Interviewer: A methionine sits in a loop of Lmo2424, a Listeria protein, between a proline and a cysteine. That loop is part of the site for an antibody Fv.

The target sequence is MRTAQKKGEDFVVFFFTPMCGSCQIASRLVDVVIEADGIQTEVAKVNLNYVPDIAQSLEITSVPALVKFKNGQPADLSYQLHDATAIFEFLYSE

The starting Fv is VH: EVQLVQSGPELKKPGASVKVSCKASGYTFTDHDINWVRQAPGQGLEWMGWIIPYDGETTYADDFKGRFVFSLDTSVSTAYLQISSLKAEDTAVYYCERISVEINWGQGTLVTVSS VL: DIQVTQSPSSLSASVGDRVTITCITSTDEEIELNWYQQKPGKVPKLLISGASTLQPGVPSRFSGSGSGTDFTLTISSLQPEDVATYYCLQALGGLLTFGQGTKVEIK

Computed backbone of the complex, before any changes:
Amino acid sequence: MRTAQKKGEDFVVFFFTPMCGSCQIASRLVDVVIEADGIQTEVAKVNLNYVPDIAQSLEITSVPALVKFKNGQPADLSYQLHDATAIFEFLYSE
Amino acid sequence: EVQLVQSGPELKKPGASVKVSCKASGYTFTDHDINWVRQAPGQGLEWMGWIIPYDGETTYADDFKGRFVFSLDTSVSTAYLQISSLKAEDTAVYYCERISVEINWGQGTLVTVSS
Amino acid sequence: DIQVTQSPSSLSASVGDRVTITCITSTDEEIELNWYQQKPGKVPKLLISGASTLQPGVPSRFSGSGSGTDFTLTISSLQPEDVATYYCLQALGGLLTFGQGTKVEIK
């Protein structure tokens, strides 16, 4: 994640915490969406406890969260990870 | 301000049932998990399990599979803990806890089971 | 699978003493280790999240550290208002386990 930001890459991060039960559900849904479509967009799964500075700078207020990075910069944020359609729309929206 | 307000203390006899409520305010109820935590008098904290208000999915710790049931009424932003076939060892304070990046606790509900 | 051993179960120390409480977790992989303070008759209060992140409003005499499976809460100079029971909490994959607690008293 930090290296991809510094290189100016496009990528997506799934933020979670181990205390978060809904994160377990959302993580599986993310996997289903990626597998079904064979997308090349990389989704990294990041435990928020290891990146508190990033959590603060991105103003993440809830988990699970998806954040899109374009050119190494945060471009979009979603907390709507309740079903595969919502995740698909976020991953493939502009 | 996020608040979790629990129902008042309960005094029950063995074999009865009890339903503890936990009313949430200050946030979108379906966006955050609810944990239940037990503390028997003079004892430590025990995690009982969680419920996901968005879809009602539950997980129970092993010691709480059976007589303990989590439920919701999303129309009033309220989580419930129901305990059936009450035993004396169920005497405890029961807490609800909102899990997010921030953590918020209800004030606790004392359930006393006595003959 | 998830097991947490907290020690000591109780301790008694003088005002100004350095106090150390230890938790040993069942695994070092993708856990969240938190520390809670519970004063008598009060609800638990989160002190430290993610092993070392001090919560807002918590005095700087509290600190947390950890390596591998060994985690420590330290009070650098014990104060009268620190009399409480302290709990660690291990979280892994949505499964939570509290340590047994450490009761801290003033001599």

How do they meet?

Designer: That methionine, M19, lies among H:I99, H:I103, L:L89, L:A91 and L:L96. H: and L: mark the binder's heavy and light chains, unprefixed residues are the target's, and numbering runs sequentially along each chain. Heavy-chain loops also reach G21 and S22 in a helix, and T61, S62 and H82 in loops. Every structure and binding effect here is a prediction, not a measurement.

Interviewer: Each round starts from the best design so far, the baseline. In what direction, if any, would H:Y54L/H:I103D move binding?

Designer: Downward, in the prediction. The leucine in CDR-H2 still meets H82, but the aspartate in CDR-H3 gives up the isoleucine's contact with M19, and the pose shifts. A charge probably suits that greasy spot poorly, though either swap could be responsible.

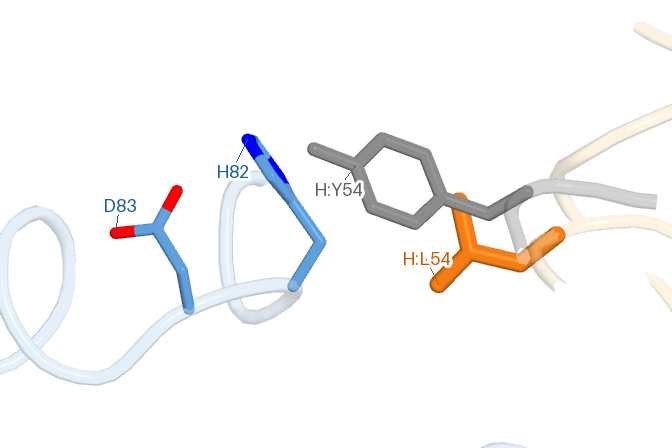
H:Y54L near H82 and D83, with the old side chain gray, the new one orange and target residues blue. Only one of the repeated predictions is pictured each time, with dashes for its possible hydrogen bonds; a bond that most other predictions lack is treated as absent in the text.

Interviewer: Does H:I99T make this a weaker binder?

Designer: Yes, far weaker by prediction. The CDR-H3 isoleucine rests against M19, and with the smaller, more polar threonine no reliable pose emerges. The methionine may need that nonpolar cover.

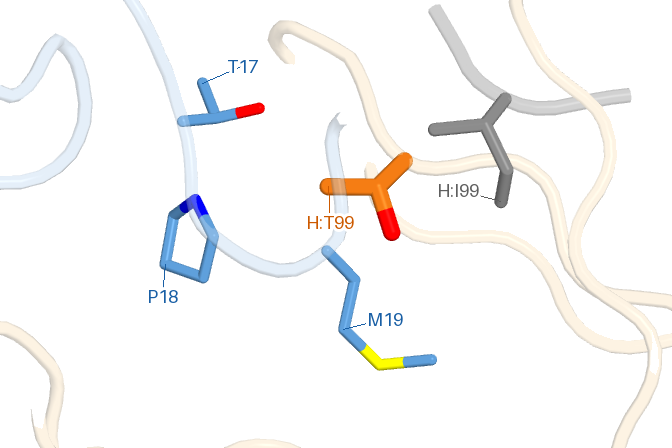
H:I99T beside T17, P18 and M19.

Interviewer: Is H:S100D an improvement or a regression?

Designer: A predicted improvement. The CDR-H3 serine only grazes T61 and S62, whereas aspartate fits against S62 and hydrogen-bonds to it and to the V63 backbone. A carboxylate is a good acceptor for such hydroxyl and amide groups. H:E57 also gains contact with I25. This becomes the baseline.

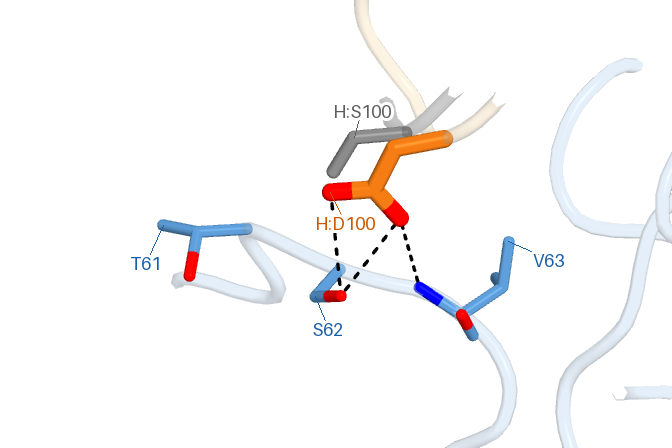
H:S100D with T61, S62 and V63.

Interviewer: On that baseline, is H:I99T harmful or helpful?

Designer: Harmful, as modelled. This time there is a pose, and threonine still touches M19, while L:E32 trades a hydrogen bond to N47 for one to the M19 backbone. Both results suggest that isoleucine's larger, oilier surface suits the methionine better.

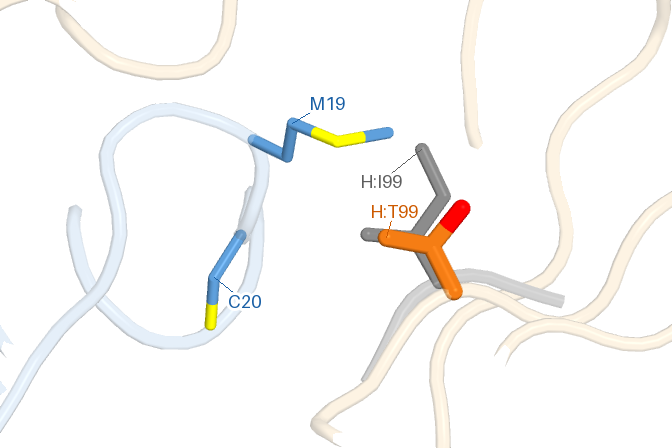
H:I99T next to M19 and C20.

Interviewer: Is H:I52S a gain or a loss?

Designer: Seemingly a large loss in predicted binding. The CDR-H2 isoleucine leans on S22, and serine leaves the complex without a dependable pose. I infer that this position needs bulk against the helix.

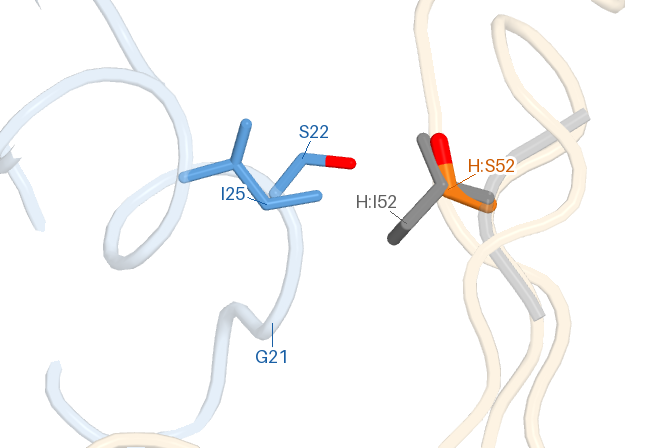
H:I52S facing G21, S22 and I25.

Interviewer: Any binding penalty from H:D100F?

Designer: Yes, a heavy predicted penalty. Phenylalanine's side chain cannot make the aspartate's hydrogen bonds to S62 and V63, and its ring may be too big for the space. No trustworthy pose is available to separate those explanations.

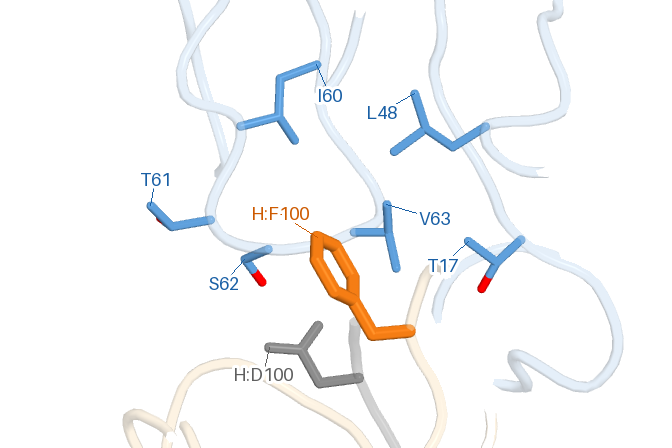
H:D100F among T17, L48, I60, T61, S62 and V63.

Interviewer: Which way, if any, would L:T53P move binding?

Designer: Upward, by prediction. The CDR-L2 threonine just brushes N49, while the proline settles against the target's P52, and L:A51 gains contact with Y50. Proline offers a nonpolar ring and restricts the backbone, which may help this loop sit against the target. The swap joins H:S100D in the baseline.

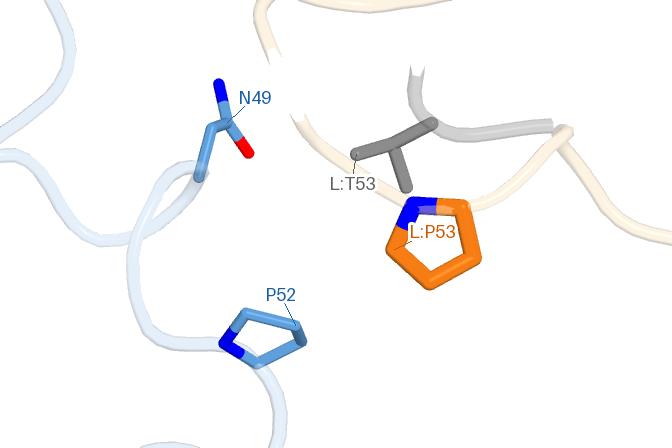
L:T53P near the target's N49 and P52.

Interviewer: Does H:Y54K/L:E32R weaken the binder?

Designer: Yes, greatly, in the model. Lysine keeps contact with H82. The CDR-L1 glutamate, however, lies against P18 and hydrogen-bonds to N47 and N49, and arginine merely skims P18, M19 and Q24. The pose moves, and heavy-chain contacts with S22, I25 and T61 go. Losing the asparagine bonds is a plausible cause, but the swaps are not separated.

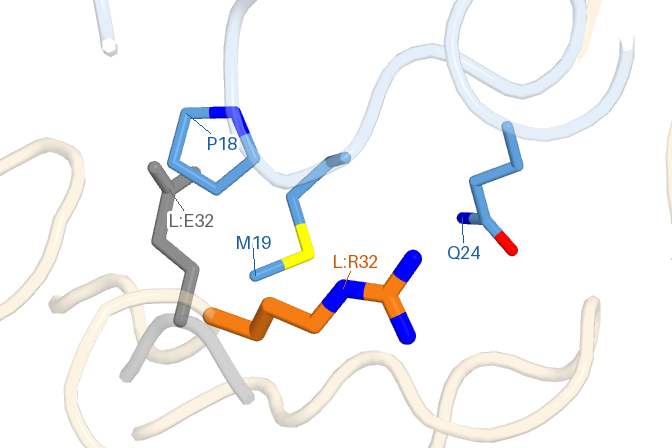
L:E32R with P18, M19 and Q24, the old binder overlaid on the new pose.

Interviewer: Is L:G94S an improvement or a regression over the baseline?

Designer: A large predicted regression. This CDR-L3 glycine makes a backbone-to-backbone hydrogen bond with P18, and the serine variant has no convincing pose. Glycine tolerates backbone angles that other residues find costly, which might matter in this loop.

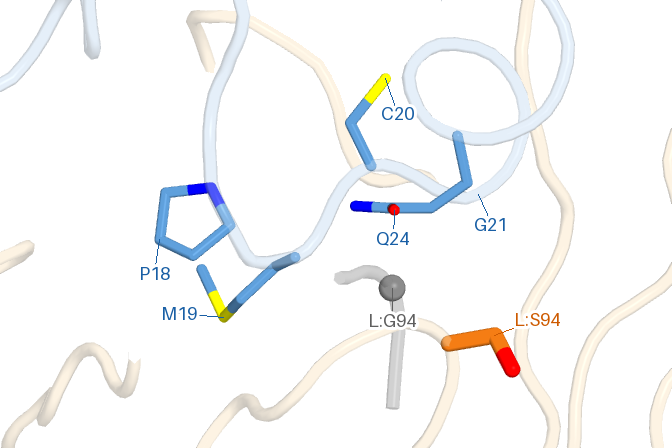
L:G94S beside P18, M19, C20, G21 and Q24.

Interviewer: Is H:I52F/L:Q55R harmful or helpful to the complex?

Designer: Very helpful, the prediction says. Where isoleucine meets only S22, phenylalanine spans S22, I25 and H82. The light-chain glutamine has no lasting target contact, and arginine only grazes N49. Elsewhere, H:H32 gains a hydrogen bond to S62, H:Y54 gains one to D83, and H:I99 reaches C20. The broad ring looks the likelier contributor, but the credit belongs to the pair, and both enter the baseline.

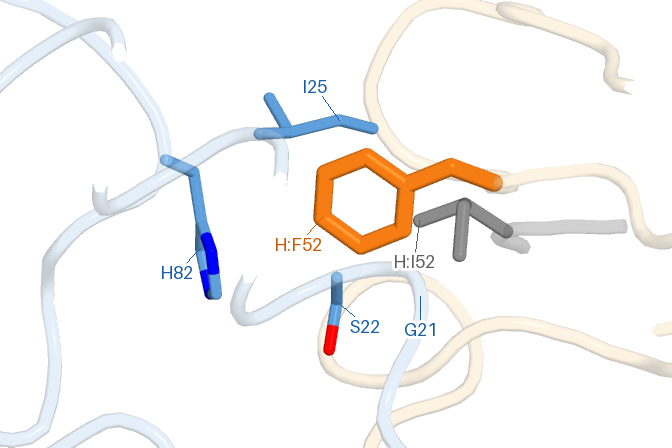
H:I52F with G21, S22, I25 and H82.

Interviewer: Would you call H:D33L/L:L95M a gain or a loss?

Designer: Seemingly a loss, as computed. The CDR-H1 aspartate hydrogen-bonds to the backbone of G21 and S22 and to the S22 side chain. Leucine touches both residues without those bonds, and methionine loses the faint contact L:L95 has with P18. H:W50 also leaves G21, and H:E57 leaves I25. Leucine's bulk may disturb its neighbours, though the methionine could contribute too.

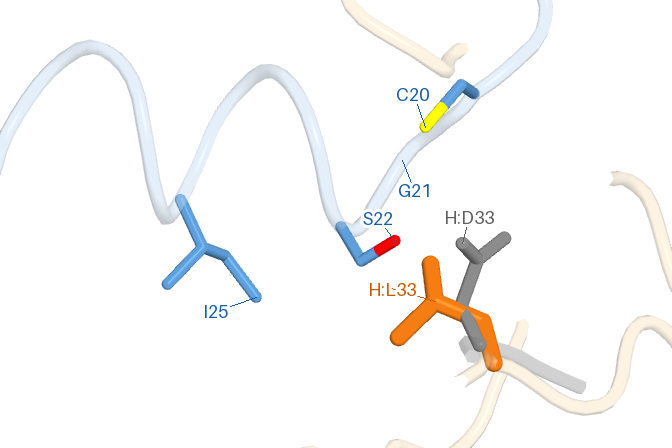
H:D33L against C20, G21, S22 and I25.

Interviewer: Any penalty from H:D31N/L:G94S?

Designer: Yes, a predicted penalty. The CDR-H1 aspartate hydrogen-bonds to H82, while asparagine only brushes S22 and H82, and the bond from H:Y54 to D83 disappears. Here L:S94 keeps the backbone bond to P18, so serine does not necessarily break it. The cost could come from either swap.

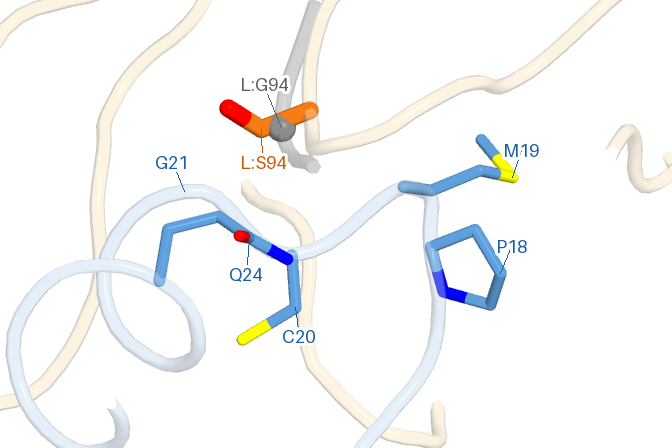
L:G94S near P18, M19, C20, G21 and Q24.

Interviewer: In what direction would L:A91P/L:L96I take binding?

Designer: Sharply downward, by prediction. Proline keeps alanine's contacts with P18 and M19, but isoleucine hardly reaches M19, which the leucine sits against. L:G94 also loses its bond to P18. Both new residues constrain the backbone more, so together they may reshape CDR-L3 despite staying nonpolar.

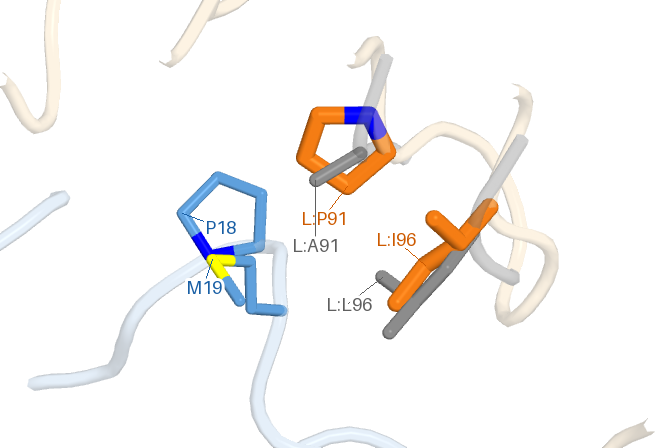
L:A91P/L:L96I around P18 and M19.

Interviewer: Does going back with H:D100S make the binder weaker?

Designer: Yes, it is predicted to be weaker. In this baseline serine manages hydrogen bonds to both S62 and the V63 backbone, but lacks aspartate's snug fit against S62. Since aspartate comes out ahead in both comparisons, its extra reach or its charge probably matters.

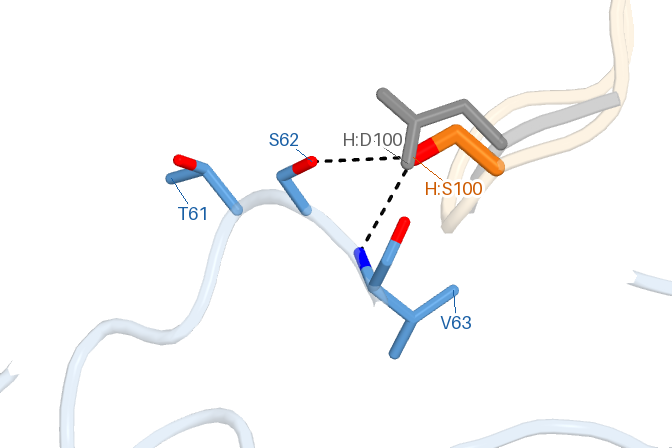
H:D100S alongside T61, S62 and V63.

Interviewer: Is H:D31N/L:G94N an improvement or a regression?

Designer: A regression in the model. H:N31 bonds to H82 through its backbone, while L:N94 loses the bond to P18 and only skims Q24. H:I99 also lets go of C20. Every variant replacing this glycine fares worse, although H:D31N clouds the asparagine's share.

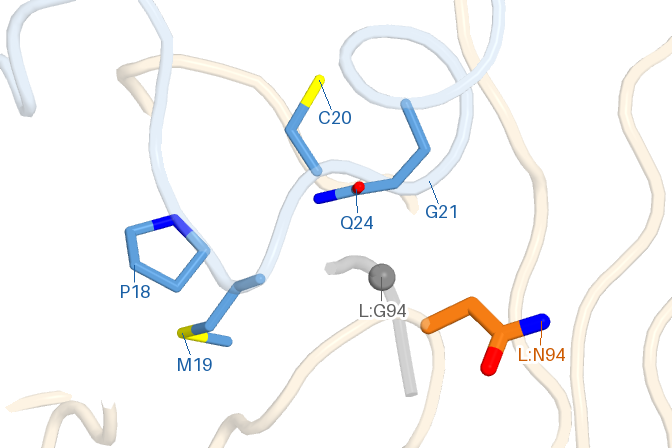
L:G94N with P18, M19, C20, G21 and Q24.

Interviewer: Is H:F52P/H:E57W harmful or helpful?

Designer: Harmful, as predicted. Proline retains just a trace of contact with S22 and none with I25 or H82. Tryptophan still meets I25, but cannot replace the glutamate's salt bridge with R28. The pose shifts, and the bonds from H:H32 to S62 and H:Y54 to D83 go. Lost bulk and lost charge are both plausible causes.

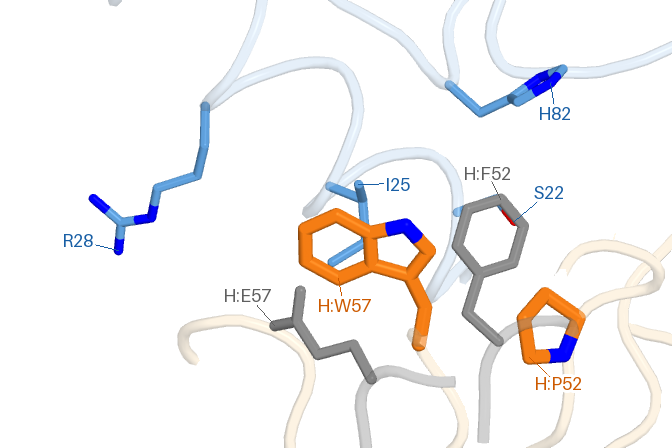
H:F52P/H:E57W facing S22, I25, R28 and H82.

Interviewer: And is H:D33T a gain or a loss?

Designer: Seemingly neither; predicted binding is about level. Threonine sits against G21 and S22 without the aspartate's hydrogen bonds, and H:I99 loses contact with C20. The contacts don't explain why that costs so little. Those bonds appear dispensable, so their loss alone is unlikely to explain the earlier leucine result. The baseline keeps aspartate.

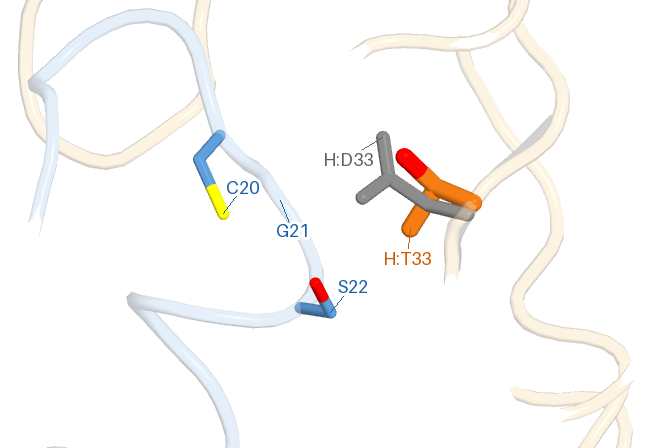
H:D33T beside C20, G21 and S22.

Interviewer: Which design comes out best overall?

Designer: The one carrying H:I52F/H:S100D/L:T53P/L:Q55R. It is predicted to bind far better than the start, and its interface is modelled with confidence.

Its sequence is VH: EVQLVQSGPELKKPGASVKVSCKASGYTFTDHDINWVRQAPGQGLEWMGWIFPYDGETTYADDFKGRFVFSLDTSVSTAYLQISSLKAEDTAVYYCERIDVEINWGQGTLVTVSS VL: DIQVTQSPSSLSASVGDRVTITCITSTDEEIELNWYQQKPGKVPKLLISGASPLRPGVPSRFSGSGSGTDFTLTISSLQPEDVATYYCLQALGGLLTFGQGTKVEIK

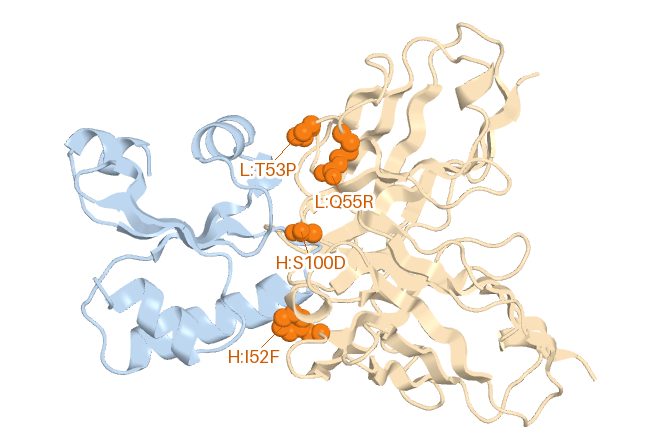
The whole final complex, with the target pale blue, the binder pale orange and side chains that differ from the start as orange spheres.

Interviewer: What does this target want from a binder?

Designer: The predictions favor a nonpolar pocket for M19, lined by H:I99, L:L89, L:A91 and L:L96, with glycine at L:94 bonding to the P18 backbone. They favor aspartate at H:100 for S62 and V63, and proline at L:53 against the target's P52. At H:52 they favor a large hydrophobic side chain, with phenylalanine, introduced alongside L:Q55R, bridging S22, I25 and H82.

Around that core, the best design pairs L:E32 with N47 and N49, H:E57 with R28, H:D31 with H82, and H:Y54 with H82 and D83. These look worth keeping, though each is changed only in a double swap. At H:33, a compact aspartate or threonine serves about equally. The predictions argue against making the methionine's pocket more polar, shrinking H:52, putting a bulky ring at H:100, and replacing the glycine or otherwise constraining CDR-L3.